Engineer: The target is an esterase from Listeria fleischmannii, possibly just one domain of it: MGDSAGGAVAMSFIQFLKQEKLTLPQKVVGISPFMNFCLDNPAIYEVEKRDNVVGTTALREIRSWYANGRDYTDSLVSPFFGDYTGILEILLVSSTRDITNPDTHLFAEKGLPNLTYYEAGELPHIYPLFEIPEAEEARELIFSFLKRS

The starting design is a 93-residue minibinder: GKKEKKKKFKEIFKEALEYSSPDNPIVIGAGDGAFVFKSKPDISDDEIDKMVSEEFGFDDDDDDDDFEEIFEKYEEYILFFPESRFKKFLRNN

In silico complex, binder last:
Amino acid sequence: MGDSAGGAVAMSFIQFLKQEKLTLPQKVVGISPFMNFCLDNPAIYEVEKRDNVVGTTALREIRSWYANGRDYTDSLVSPFFGDYTGILEILLVSSTRDITNPDTHLFAEKGLPNLTYYEAGELPHIYPLFEIPEAEEARELIFSFLKRS
Amino acid sequence: GKKEKKKKFKEIFKEALEYSSPDNPIVIGAGDGAFVFKSKPDISDDEIDKMVSEEFGFDDDDDDDDFEEIFEKYEEYILFFPESRFKKFLRNN
């Protein structure tokens, strides 16, 4: 199973569209996105002690394969470093028991005007797809986001 | 489990498709890849199930030709970019 790269793909695809001056999507949802393949945030390693799903050992192998020779700070690899000024509505959903969380949290602290950030406490990677009350709340947020104009 | 996750993602998929349009494209990223929703076609629930099935778990190692055909049928409306396809895309650009 691929890990958290899907959220990275979505956000990096936006960077590609901007670079190519192609039509941008109006709404982007990233569920447990992996925003930064540099893995240089020390908070990741504290979360790893509690994360039963994703670990840094496997992630270092994945990032090498995914980057395919590109620098890890390239916005097409690590969307954390991208330019999001302007016209997109972005929803990122994250949880604190997920090693993807510390950099997503830092990304949200950049204060992007069109970013909605929802963070749950101590739920696992991609929890919005689970059958639990907290996941239902996250899905309702996603549905509301998709509806708004 | 895996079947539960697919059911819940199908709910998100259907909502994204419902609100997509040529002037309002929507991207959903989860798991192994991203779906791009350009507009809503006449698509059956069974066809949606095939798109979000366990064999499409956002991993393109799944070579079932029926899945390839359904994504080709709707490629003007819905695209799927698995992690491995996006890596190849980056390599060529």

How does it sit?

Analyst: Every structure and binding outcome here comes from computer prediction, not measurement. The binder's first strand pairs with the target's backbone from Lys27 to Ile31. Its first helix lies against target Leu129 and the helix running from Arg139 to Lys147. On the other side, its fourth helix and the preceding loop meet target Phe13, Phe16, Trp65, Tyr66 and Leu76.

Engineer: In that fourth helix, binder Phe89 rests on target Phe16. What does Phe89Met do?

Analyst: It is predicted to diminish binding sharply. Methionine still reaches Phe16, though binder Lys5 loses target Ile126. A flexible chain probably replaces ring-against-ring packing poorly.

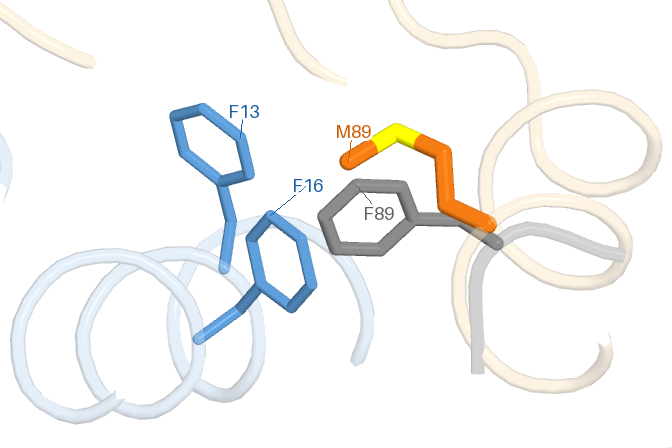
Phe89Met is shown near target Phe13 and Phe16, with the old side chain gray, the new one orange and target residues blue. Throughout, dashed lines are the polar contacts of just the one model drawn; the text goes by what most predictions agree on, which may be fewer bonds.

Engineer: Binder Pro25, just before the first strand, touches target Pro25 and forms backbone hydrogen bonds with Gln26 and Lys27. What about Pro25Gln?

Analyst: This edit is predicted to boost binding, so the variant becomes the current lead. Glutamine keeps those contacts and adds a hydrogen bond from its backbone to target Gln26, while binder Asn24 gains one to target Lys27. Removing proline's ring frees a backbone NH and may ease the strand pairing.

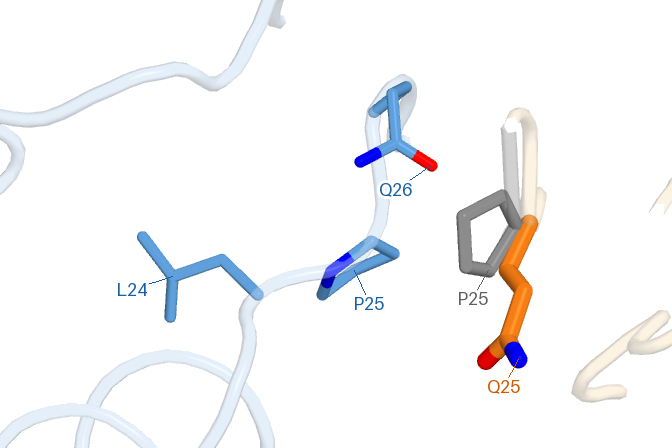
Pro25Gln is shown beside target Leu24, Pro25 and Gln26.

Engineer: Binder Leu90 leans on target Leu76, and its backbone hydrogen-bonds to Arg70. How does Leu90Val fare?

Analyst: Predicted binding holds steady. Valine loses the hydrogen bond but lies against both target residues, so a shorter nonpolar group seems sufficient.

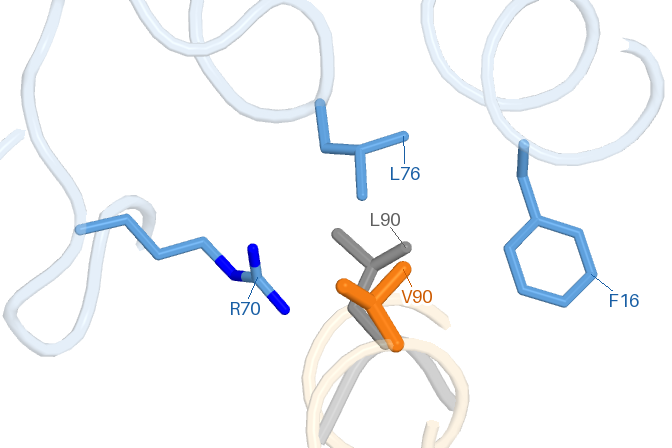
Leu90Val is shown with target Phe16, Arg70 and Leu76.

Engineer: In the first helix, binder Lys8 touches target Leu129 and Arg139, whose positive charge it shares. And Lys8Asn?

Analyst: No real change is predicted. Asparagine keeps both contacts, removes the like-charge pairing and hydrogen-bonds to target Glu131 and the Leu129 backbone. However, binder Glu11 loses its salt bridge to Arg139, so gains and losses may cancel.

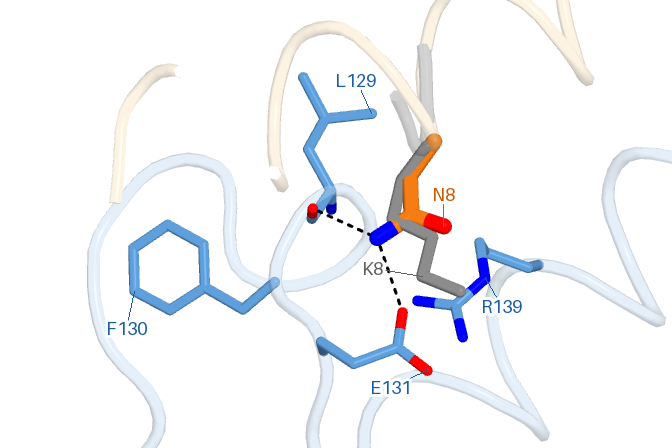
Lys8Asn is shown among target Leu129, Phe130, Glu131 and Arg139.

Engineer: Back at binder Leu90, with its contacts to target Leu76 and Arg70, what does Leu90Ile do?

Analyst: It is expected to bind much like the current lead. Isoleucine keeps Leu76 and, like valine, gives up the Arg70 hydrogen bond, which appears dispensable.

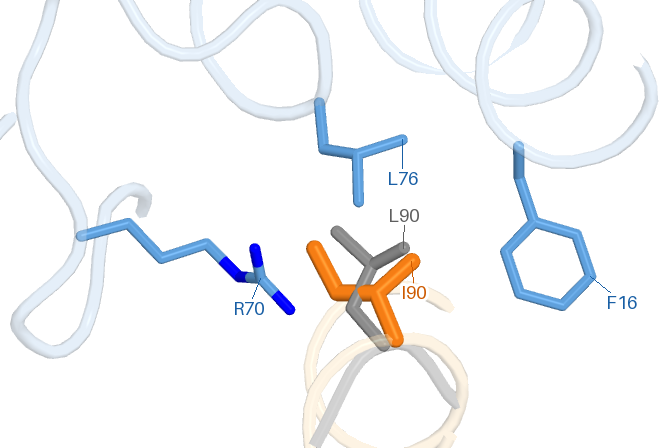
Leu90Ile is shown with target Phe16, Arg70 and Leu76.

Engineer: Binder Gln25 touches target Pro25 and hydrogen-bonds to Gln26 and Lys27. What happens with Gln25Ser?

Analyst: Modelled binding stays level. Serine retains the packing and backbone pairing but lacks the extra bond to Gln26. That suggests the earlier gain came more from removing proline than from anything particular to glutamine.

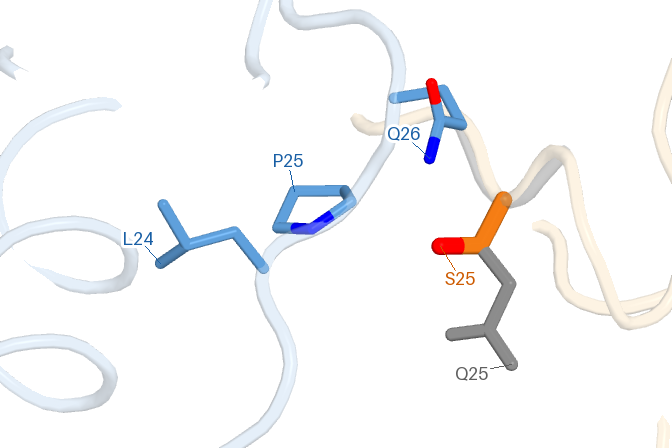
Gln25Ser is shown beside target Leu24, Pro25 and Gln26.

Engineer: Binder Ile12, in the first helix, sits against target Ile142. What about Ile12Val?

Analyst: The variant is predicted to diminish binding greatly. Valine touches target Phe143 instead, and across the interface, binder Phe81 and Phe86 both lose target Phe13, with Phe86 also leaving Ser12. The smaller side chain may underfill this nonpolar patch and let the binder shift.

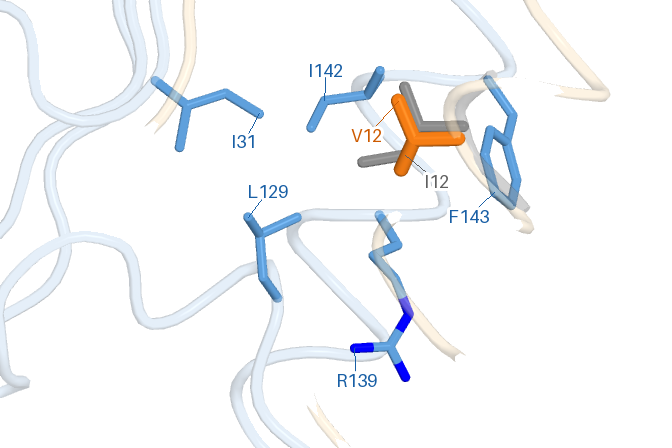
Ile12Val is shown among target Ile31, Leu129, Arg139, Ile142 and Phe143.

Engineer: Binder Lys87, in the fourth helix, lies along target Trp65, Tyr66 and Asn68 and hydrogen-bonds to the Trp65 backbone. How does Lys87Met do?

Analyst: The prediction hardly moves. Methionine keeps only Tyr66, and binder Leu90 loses its bond to target Arg70. Lysine's polar contact apparently contributes little overall.

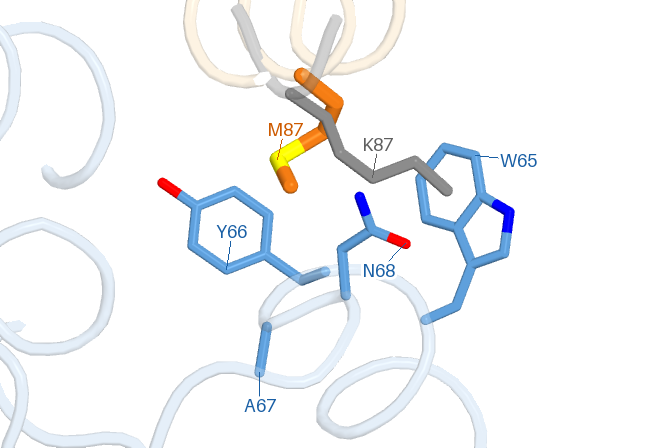
Lys87Met is shown with target Trp65, Tyr66, Ala67 and Asn68.

Engineer: Binder Ala16, in the first helix, only grazes target Leu146. What does Ala16Tyr bring?

Analyst: It is predicted to diminish binding by a wide margin. Tyrosine reaches target Val29, Ile142 and Leu146 and hydrogen-bonds to the Ile142 backbone. Yet binder Glu11 loses its salt bridge, and binder Glu83 approaches the like-charged target Asp3. The ring may be too bulky here, disturbing the wider fit despite its added contacts.

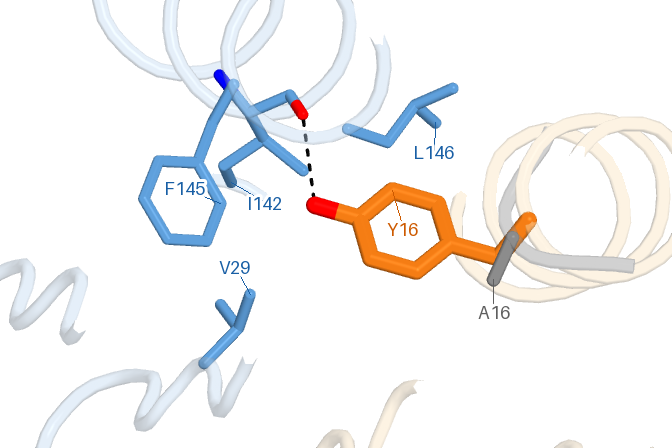
Ala16Tyr is shown among target Val29, Ile142, Phe145 and Leu146.

Engineer: Binder Phe56, in the second helix, touches target Leu129. And Phe56Val?

Analyst: Computed binding is essentially unchanged, although valine makes no consistent contact with the target. Binder Lys5, Lys8 and Phe9 also cover Leu129, which may make the ring redundant.

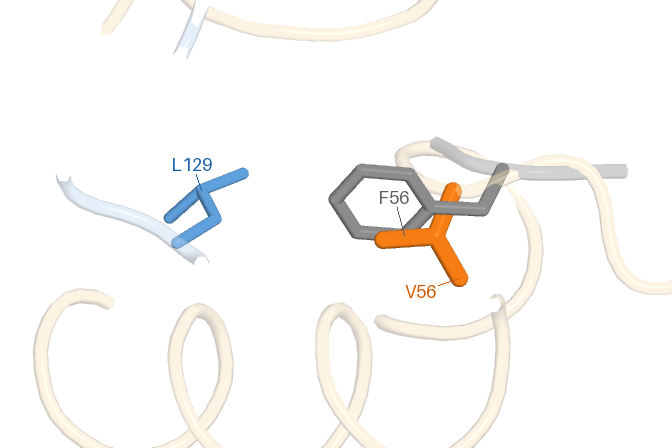
Phe56Val is shown near target Leu129.

Engineer: Binder Glu15, in the first helix, rests on target Phe143 and Leu146. What follows from Glu15Leu?

Analyst: Predicted binding stays about the same. Leucine keeps both and adds target Lys147. Elsewhere, binder Lys7 gains a salt bridge to target Glu131, while binder Glu11 and Asn24 lose polar contacts, perhaps offsetting the extra packing.

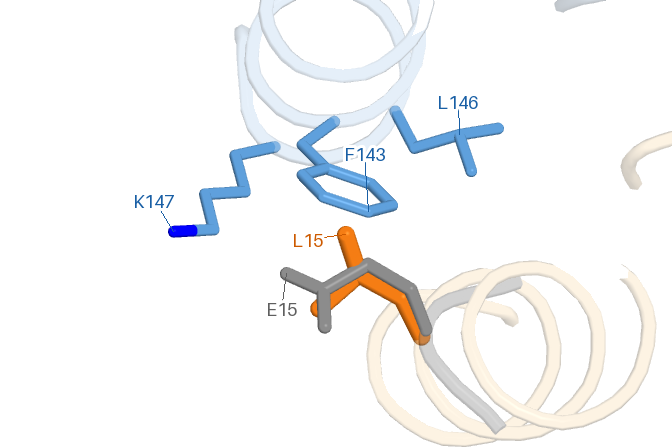
Glu15Leu is shown with target Phe143, Leu146 and Lys147.

Engineer: Binder Glu11, on the same helix, forms a salt bridge with target Arg139. What does Glu11Lys do?

Analyst: The charge reversal leaves predicted binding intact. Lysine loses the bridge and merely brushes target Phe143. The bridge seems to be worth little, as is common where water competes for charged groups.

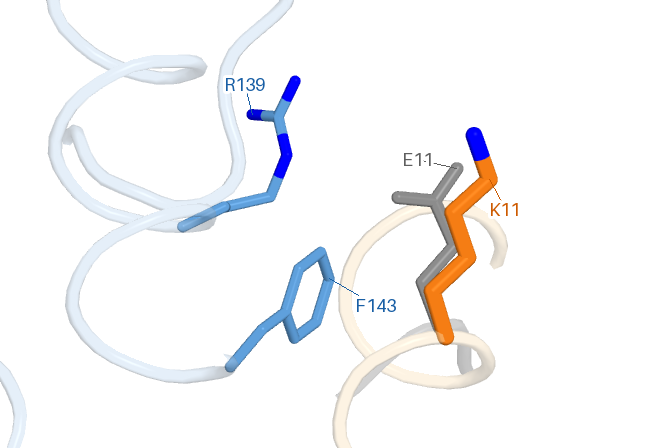
Glu11Lys is shown near target Arg139 and Phe143.

Engineer: Returning to binder Glu15, against target Phe143 and Leu146, how does Glu15Phe compare?

Analyst: It comes out level with the current lead in predicted binding. The ring touches Phe143 and Lys147 but leaves Leu146, apparently an even exchange.

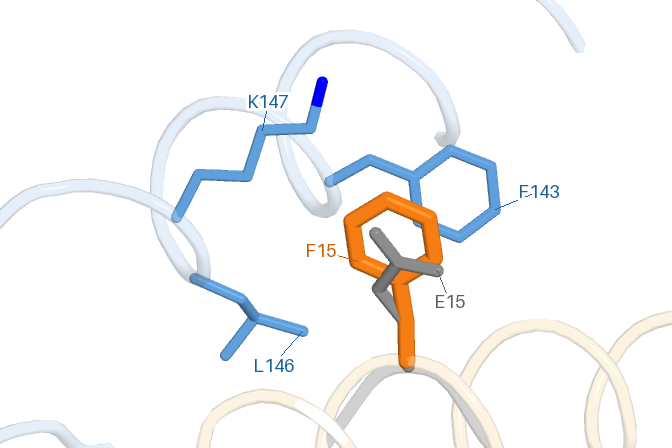
Glu15Phe is shown with target Phe143, Leu146 and Lys147.

Engineer: And Glu15Lys, replacing the same glutamate on target Phe143 and Leu146?

Analyst: Again, no appreciable difference is predicted. Lysine keeps only Phe143. With acidic, basic, aliphatic and aromatic residues all tolerated, this position is probably at the interface's forgiving edge.

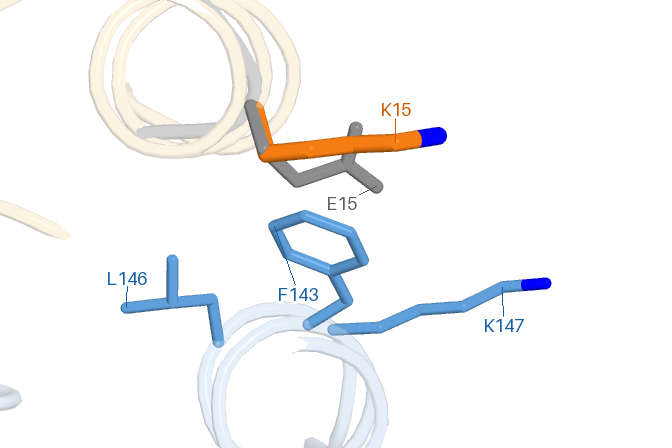
Glu15Lys is shown with target Phe143, Leu146 and Lys147.

Engineer: Binder Phe9, also in the first helix, meets target Leu129. What about Phe9Trp?

Analyst: Expected binding neither rises nor falls noticeably. Tryptophan stays on Leu129, and binder Phe56 picks up target Ile126. There seems to be room for the larger ring, but little reward.

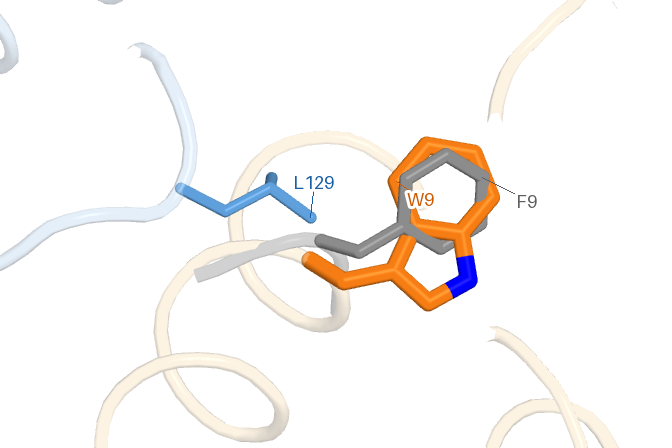
Phe9Trp is shown beside target Leu129.

Engineer: At binder Ile12, which contacts target Ile142, what does Ile12Leu do?

Analyst: This variant is predicted to preserve binding. Leucine trades Ile142 for target Phe143, as valine did, so that switch alone cannot explain valine's drop. Here the binder keeps its contacts with target Phe13. Leucine matches isoleucine in size, suggesting that volume matters more than branching.

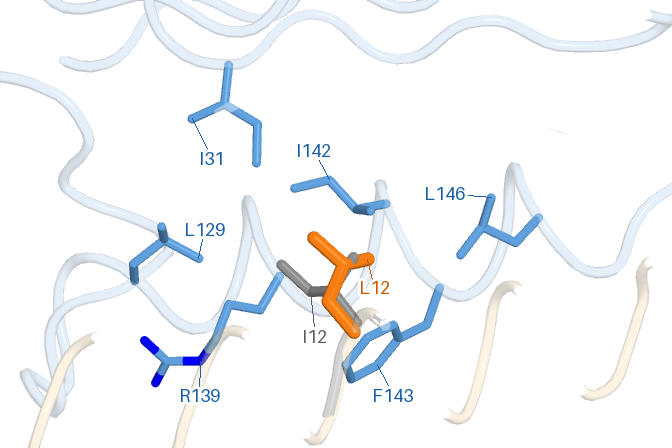
Ile12Leu is shown among target Ile31, Leu129, Arg139, Ile142, Phe143 and Leu146.

Engineer: In the loop before the first strand, binder Asn24 hydrogen-bonds to target Lys27 and, through its backbone, to Gln26. How does Asn24Gln fare?

Analyst: Modelled binding is about as before. The longer amide loses Lys27 while the backbone bond remains, so the side-chain bond looks optional.

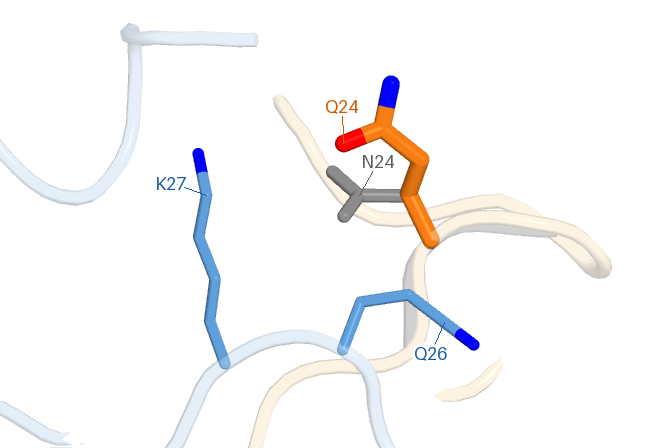
Asn24Gln is shown beside target Gln26 and Lys27.

Engineer: Binder Lys87 contacts target Trp65, Tyr66 and Asn68, with a hydrogen bond to the Trp65 backbone. What happens with Lys87Gln?

Analyst: The edit is predicted to boost binding and is carried into the current lead. Glutamine lies against target Ala67 and Asn68 and hydrogen-bonds to Arg70 and the Leu76 backbone. Binder Leu90 loses its Arg70 bond but gains target Phe16, and binder Arg91 bonds to the target's Asn68 backbone, though it also nears the like-charged Arg70. Methionine removed lysine's charge without benefit, so the likely advantage is an amide that can both donate and accept hydrogen bonds.

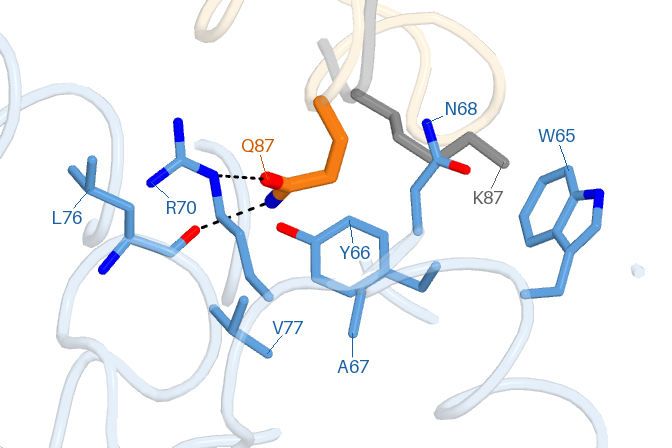
Lys87Gln is shown among target Trp65, Tyr66, Ala67, Asn68, Arg70, Leu76 and Val77.

Engineer: Which design is best overall?

Analyst: The one carrying Pro25Gln and Lys87Gln. Together they are predicted to boost binding greatly over the start, with a confidently modelled interface. Its sequence is: GKKEKKKKFKEIFKEALEYSSPDNQIVIGAGDGAFVFKSKPDISDDEIDKMVSEEFGFDDDDDDDDFEEIFEKYEEYILFFPESRFQKFLRNN

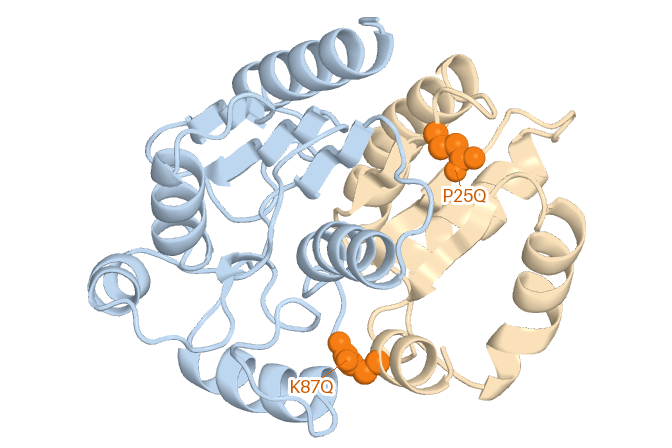
The final complex is shown with the target pale blue, the binder pale orange and the side chains that differ from the start as orange spheres.

Engineer: So what does this target want from a binder?

Analyst: The predictions favor a paired strand with nonpolar packing on both sides. Binder residues 25 to 29 supply the backbone pairing, with glutamine or serine preferred to proline at 25. In the first helix, they favor isoleucine or leucine at 12, facing target Ile142 and Phe143, and a small alanine at 16. In the fourth helix, they favor phenylalanine at 89 against target Phe16, an aliphatic residue at 90 on Leu76, and glutamine at 87 to hydrogen-bond with the loop around Arg70. Binder Val27 and Phe86 also pack extensively, but no variant tests them.

Binder positions 8, 9, 11, 15, 24 and 56 tolerate the edits tried, without predicted gain. The changes to avoid are shrinking position 12 to valine, crowding 16 with tyrosine and replacing the ring at 89 with methionine.